Biochemist: The target ends in a tryptophan, a large ring at the very tip of its chain. It is a helix-turn-helix domain-containing protein from Burkholderiales, possibly just one domain, and the binder is a nanobody.

The target reads: MGDAEARIQACQSALEAHCVERRLVLSGDLRVSEEDAAKLLGIAHGHLKNMRQEGKGPASYARGMNGCRLSYRLLDLALWIEAGRQDW

The starting nanobody reads: QVQLVESGGGLVQAGGSLRLSCGASGTGSPALMMGWYRQASGKQRELVASILIYGLTSYADSVKGRFTISRDNAKNTVYLQMNSLKPEDTAVYYCKARFVEGYGQVNYWGQGTQVTVSS

A model of the two together, with the target as the first chain:
């Protein structure tokens, strides 16, 4: 198992655990709303929206959930977080 | 704008303990990731421990079982509890924090705090 893949899986699991702890709405295929994705990243909803509109940030998913037309997979949040990691 | 301030370094005998702290100021948002690096004289800076916004930790093999990283998101502060210290742990310890800023992720570094472990 590659180190990067293990880190991504660990990060995804940590995000999932946090969703459960904070009672965030989580789909069966581990997706969250844009508002909740922003909370998981520690930023305002509008900040994440602006990133998405500029083609930046984590990949988003056009399949809606919980009344929203957009959602984010926890895997894609984890991938984005780990892609920004640098050890210098 | 974002500033990291370390504290808790000093001189300690082998086998002793120290607790480092690093507070982030200049933002109301929690850091996506915080961590500690160290640089011994004449050596390259190396990652010691890191912690993700919601608690996922990672440690260098050389410190596992002896060092514990933790964070307080409300204070935007990261801690490094260093136990069973060895002379080989002597280094300048640097705090690092990564924030989501603009359209990406941005790293900030503290100025470092000296840890000296005498035999």
């Amino acid at each position: 198992m590659g180190d990067a893949e293990a880190r991504i899986q660990a990060c995804q699991s940590a995000l999932e655990a946090h969703c459960v702890e904070r009672r965030l709405v989580l789909s069966g295929d581990l997706r969250v709303s844009e508002e909740d994705a922003a909370k998981l990243l520690g930023i305002a909803h509008g900040h994440l929206k602006n990133m998405r509109q500029e083609g930046k940030g984590p990949a988003s998913y056009a399949r809606g959930m919980n009344g929203c037309r957009l959602s984010y997979r926890l895997l894609d949040l984890a991938l984005w977080i780990e892609a920004g990691r640098q050890d210098w | 704008q974002v500033q990291l301030v370390e504290s808790g370094g000093g001189l300690v005998q082998a086998g002793g303990s120290l607790r480092l702290s690093c507070g982030a100021s200049g933002t109301g948002s929690p850091a996506l990731m915080m961590g500690w690096y160290r640089q011994a004289s004449g050596k390259q800076r190396e990652l010691v421990a890191s912690i993700l916004i919601y608690g996922l930790t990672s440690y260098a093999d050389s410190v596992k079982g002896r060092f514990t990283i933790s964070r307080d998101n409300a204070k935007n502060t990261v801690y490094l509890q260093m136990n069973s210290l060895k002379p080989e742990d002597t280094a300048v310890y640097y705090c690092k924090a990564r924030f989501v800023e603009g359209y990406g992720q941005v790293n900030y570094w503290g100025q470092g705090t000296q840890v000296t472990v005498s035999s």

Where does that tryptophan fit in?

Structural biologist: Every structure and every shift in binding here comes from computation, not measurement. With each chain numbered sequentially, the tryptophan is target W88, and it lies against the nanobody's framework residue W109. CDR1 meets target L41, G42 and I81, CDR2 covers the helix from A10 to H18, and CDR3 spans H47 to K56 and W80 to Q86.

Biochemist: What do S29→N in CDR1 and L56→I in CDR2 do to the nanobody?

Structural biologist: That design comes out ahead in the prediction and becomes the incumbent. N29 rests on target I43, whereas serine only grazed G42. I56 keeps target A10 and A14 and adds C11, so its branched shape may suit that patch of small side chains. Target W88 trades binder W109 for M33 and Y37. Neither change can claim the gain alone.

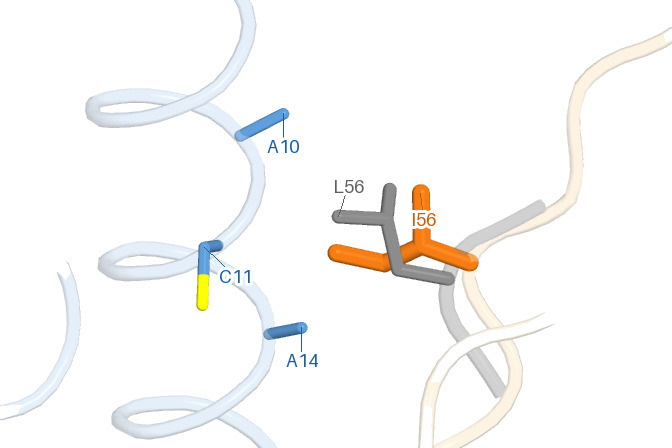
L56→I beside target A10, C11 and A14, with the old side chain gray, the new one orange and target residues blue. These views use one predicted model apiece and draw its polar contacts as dashes; a bond that most other predictions lack is treated as absent in the text.

Biochemist: And N29→Y with A97→W in CDR3?

Structural biologist: The prediction puts it far behind the incumbent. Y29 still lies on target I43, and W97 finds no stable partner. Target W88 loses binder M33, S50 and its backbone hydrogen bond with Y37, so the added bulk may unsettle that region.

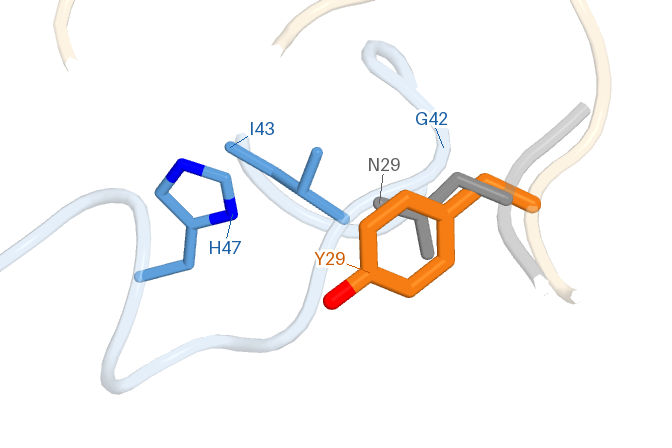
N29→Y with target G42, I43 and H47.

Biochemist: How about Y54→N and I56→Y, both in CDR2?

Structural biologist: They come out far behind in the prediction. Y54 lay against target L15, H18 and L40 and hydrogen-bonded to the backbone of K39 and L40; the small, polar asparagine only skims the helix. Y56 holds just A10. The likely cost is nonpolar cover over this helix.

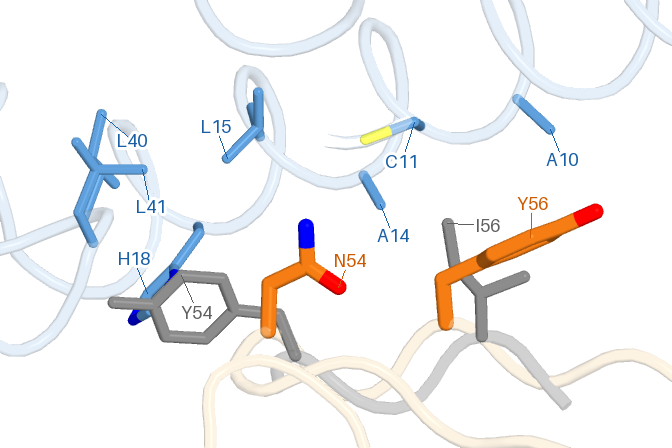
Y54→N and I56→Y near target A10, C11, A14, L15, H18 and L40.

Biochemist: What of Y103→K and N107→V in CDR3?

Structural biologist: Far behind in the prediction. K103 forms a salt bridge with target E54 but gives up the ring's contact with M51, and an exposed charge pair may be poor compensation. Position 107 hardly meets the target either way, while binder Y37 loses its bond to W88.

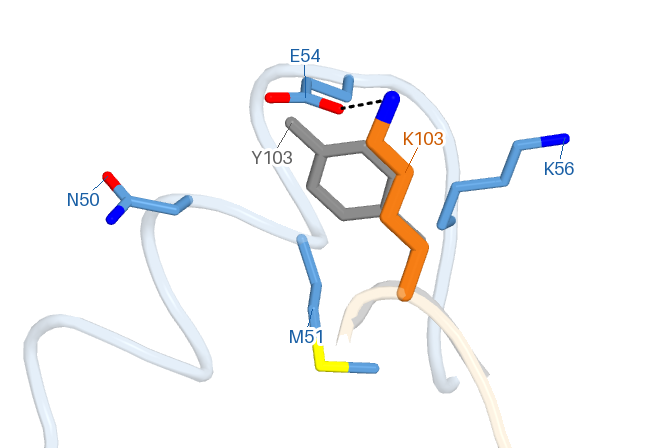
Y103→K with target N50, M51, E54 and K56.

Biochemist: Suppose N29→F comes with G102→E and Q105→M in CDR3.

Structural biologist: That design trails far behind in the prediction. F29 stays on target I43. E102 hydrogen-bonds to N50, but glycine's backbone bond to H47 disappears. M105 still touches W80, yet its side chain cannot donate the hydrogen bond glutamine made to that backbone. Either lost bond could matter.

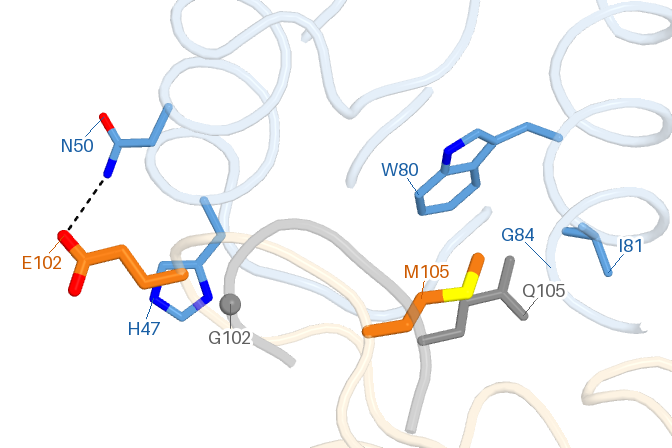
Q105→M and G102→E among target H47, N50, W80, I81 and G84.

Biochemist: What happens with P30→K in CDR1 and S58→D in CDR2?

Structural biologist: The pair comes out ahead in the prediction, giving a new incumbent. K30 keeps proline's contact with target G42 and adds a backbone-to-backbone hydrogen bond; unlike proline, lysine has an amide hydrogen to offer. D58 forms a salt bridge with target R85, where serine had no regular partner. Both plausibly help.

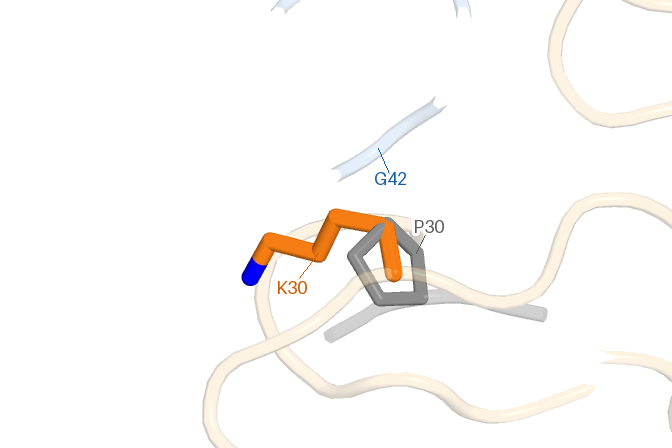
P30→K beside target G42.

Biochemist: And Y54→S, with K96→V and Y103→V in CDR3?

Structural biologist: Together they land far behind in the prediction. S54 keeps target L15 and bonds to H18 through its backbone, but loses L40 and K39. V96 stays on W88 without lysine's hydrogen bond to the D87 backbone. V103 retains tyrosine's partners, though a smaller side chain probably covers them less well.

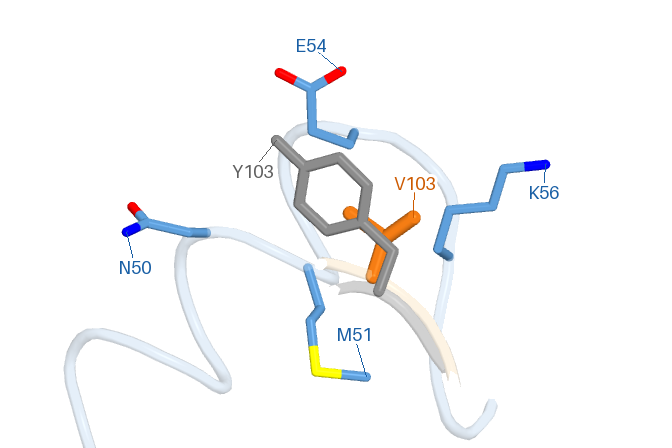
Y103→V with target N50, M51, E54 and K56.

Biochemist: How does L32→F in CDR1 fare alongside Y54→I and Q105→R?

Structural biologist: Ahead in the prediction, and it takes over as incumbent. F32 leaves target L41 and spreads over W80, I81 and G84. I54 gives up K39 and L40 but fits against C11, A14, L15, H18 and I81, with a backbone bond to H18. R105 preserves the bond to the W80 backbone and adds G84. Closer packing around this part of the target may outweigh losing the salt bridge from binder D58 to R85.

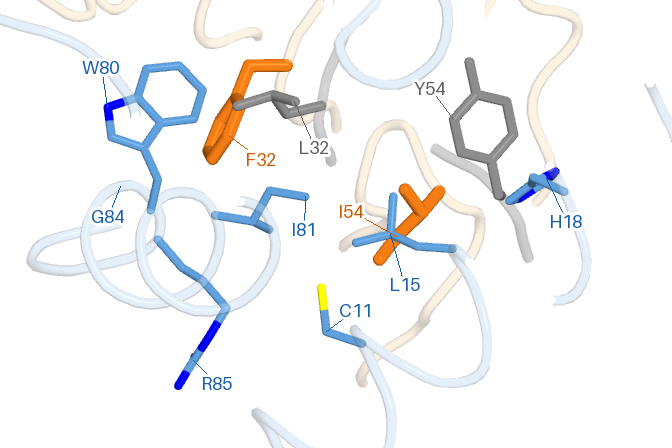
Y54→I and L32→F among target C11, L15, H18, W80, I81 and G84.

Biochemist: What about F32→L with R105→E?

Structural biologist: In the prediction, it falls far behind. L32 touches target L41 and W80 but not I81 or G84. E105 still hydrogen-bonds to W80, though no longer to its backbone, whose carbonyl needs a donor. Binder R98 also loses its bonds to the Q86 and D87 backbone, and the returning D58 salt bridge does not make up the difference.

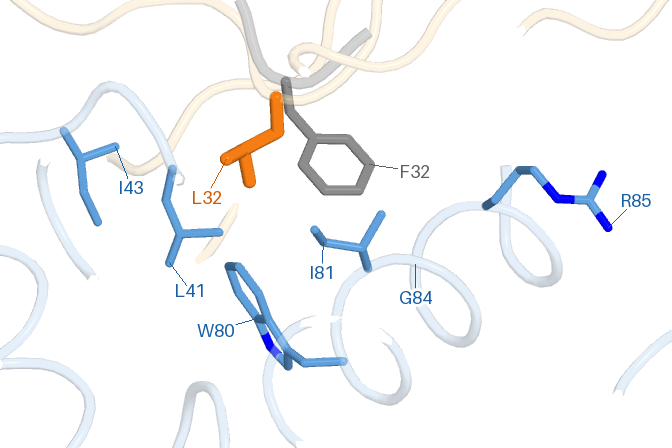
F32→L near target L41, W80, I81 and G84.

Biochemist: And N29→F paired with F32→L?

Structural biologist: Far behind in the prediction, with no reliable placement on the target. In the incumbent, N29 hydrogen-bonds to target H47 and the A44 backbone, which a phenylalanine side chain cannot do. Losing those bonds along with the ring at 32 may loosen CDR1.

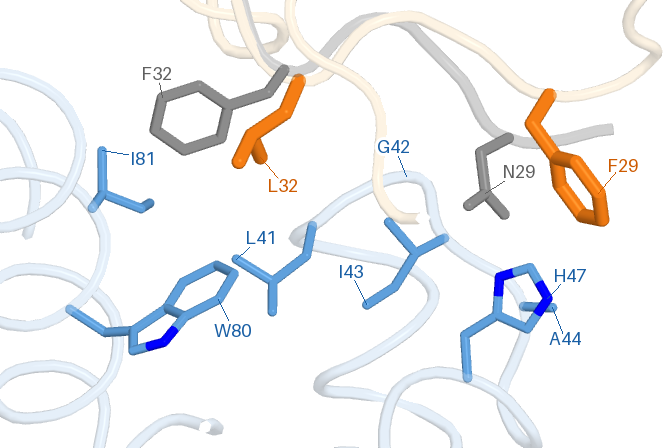
N29→F and F32→L near target I43, A44, H47, W80 and I81.

Biochemist: What follows from F32→A and S50→N in CDR2?

Structural biologist: The design comes out far behind in the prediction, and its position is uncertain. Alanine is presumably too short to cover target W80, I81 and G84, while asparagine could crowd W88, which S50 touches.

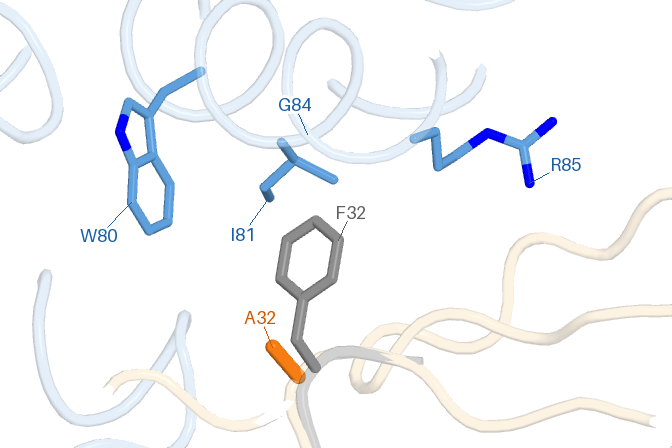
F32→A with target W80, I81, G84 and R85.

Biochemist: Take G35→W in CDR1, with K96→H and R98→N in CDR3.

Structural biologist: That ends far behind in the prediction, without a trustworthy arrangement to inspect. In the incumbent, all three positions border target W88, and R98 hydrogen-bonds along the backbone from G84 to D87. Asparagine probably lacks that reach, and tryptophan may not fit where glycine sat.

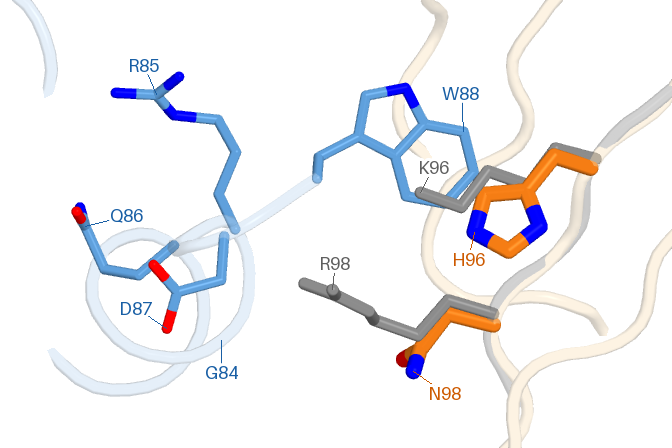
R98→N and K96→H, overlaid on the incumbent's pose, with target G84 through W88.

Biochemist: How about F32→L with N107→Q?

Structural biologist: It comes out behind in the prediction. Q107 gains a firmer contact with target W88, but L32 again misses I81 and G84, and binder I54 loses I81 too. This suggests the ring at 32 supports the neighboring packing, although it is never changed alone.

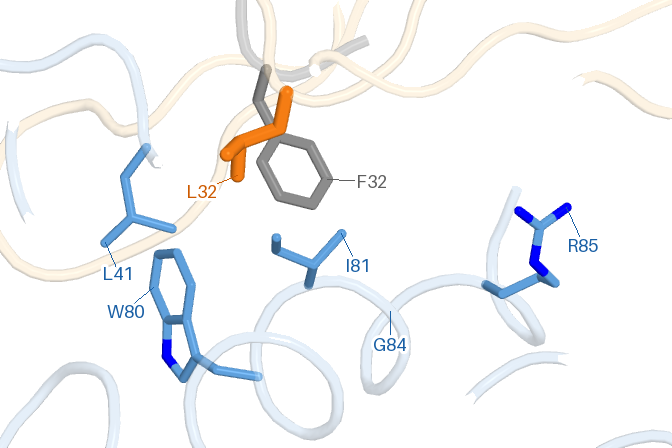
F32→L beside target L41, W80, I81, G84 and R85.

Biochemist: And R98→L, V100→I and R105→M, all in CDR3?

Structural biologist: The prediction leaves them far behind, with no dependable binding geometry. Both arginines donated hydrogen bonds to the target backbone, which these nonpolar side chains cannot. V100 sat among target I43, M51 and W80; whether isoleucine fits there remains unclear.

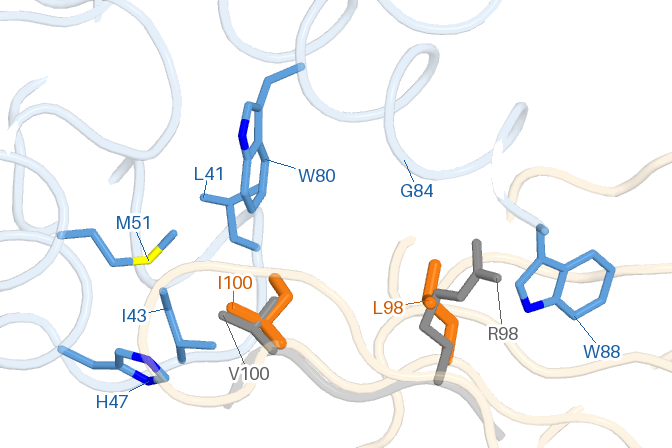
V100→I and R98→L near target I43, M51, W80, G84 and W88.

Biochemist: What do K30→Q and R98→F give?

Structural biologist: A design far behind in the prediction, which does not settle convincingly on the target. Glutamine could in principle keep the backbone bond to target G42, so suspicion falls on F98, whose ring cannot replace arginine's hydrogen bonds.

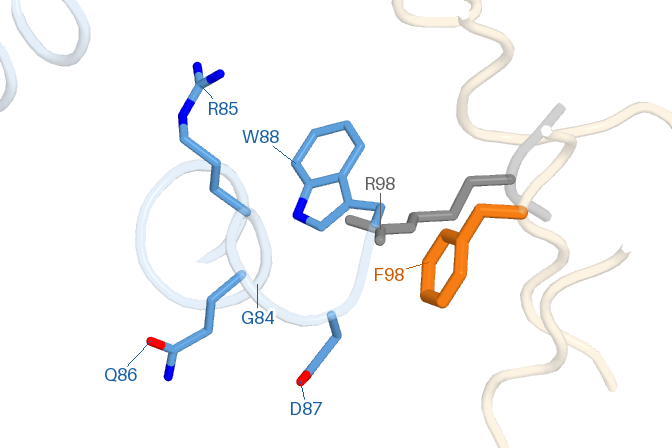
R98→F with target G84, R85, Q86, D87 and W88.

Biochemist: And G35→R with I54→L?

Structural biologist: This pair sits far behind in the prediction, its placement doubtful. Arginine adds bulk and charge near target W88, and leucine branches differently against C11, A14 and L15. No contacts are available to tell which matters.

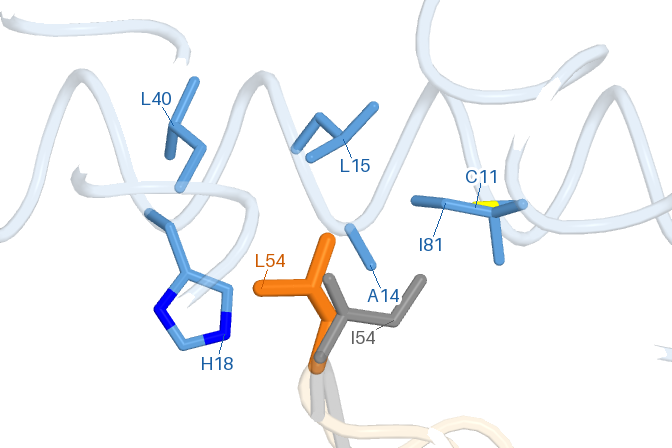
I54→L among target C11, A14, L15, H18, L40 and I81.

Biochemist: What about I53→L and I54→Y in CDR2?

Structural biologist: They come out far behind in the prediction. Position 53 only brushes the target around L40 either way. Y54 keeps target H18 but loses C11, A14, L15 and I81, without regaining its earlier bond to K39. Tyrosine served in previous incumbents, so its fit seems to depend on its neighbors.

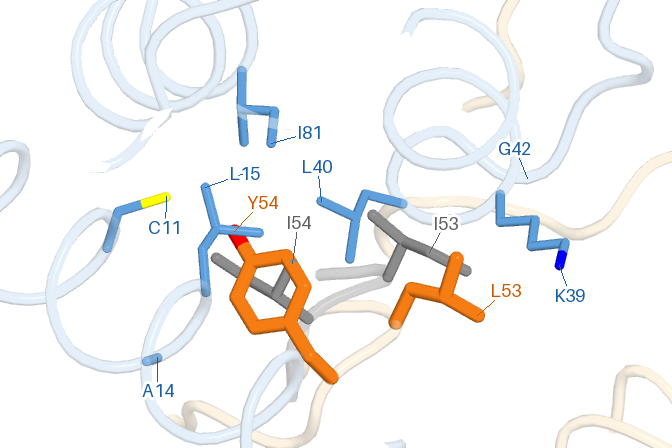
I54→Y and I53→L near target C11, A14, L15, K39, L40 and I81.

Biochemist: Which design is best overall?

Structural biologist: The incumbent carrying S29→N, P30→K, L32→F, Y54→I, L56→I, S58→D and Q105→R. It comes out far ahead of the start in the prediction, with a confidently modelled interface.

Its sequence is: QVQLVESGGGLVQAGGSLRLSCGASGTGNKAFMMGWYRQASGKQRELVASILIIGITDYADSVKGRFTISRDNAKNTVYLQMNSLKPEDTAVYYCKARFVEGYGRVNYWGQGTQVTVSS

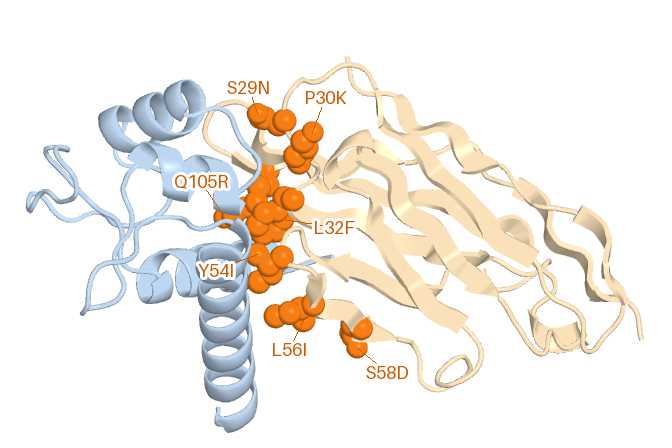
The final complex, with the target pale blue, the binder pale orange and side chains that differ from the start as orange spheres.

Biochemist: So what does this target want from a binder?

Structural biologist: The predictions favor nonpolar packing framed by hydrogen bonds to the target backbone. That means isoleucines at binder 54 and 56 against the helix from A10 to H18, phenylalanine at 32 over W80, I81 and G84, and V100 and Y103 around M51. Long donors suit 98 and 105, where arginines bond to the backbone at G84 to D87 and at W80. N29 offers a polar side chain to A44 and H47, while the backbones of K30 and G102 meet G42 and H47. Binder M33, Y37, S50, K96 and R98 surround target W88.

Because the changes always come in groups, individual preferences remain inferences. Still, the predictions argue against bulk at 35 or 97, aromatics at 29, shrinking 32, small polar residues at 54, replacing R98, and giving up packing or backbone bonds for a salt bridge.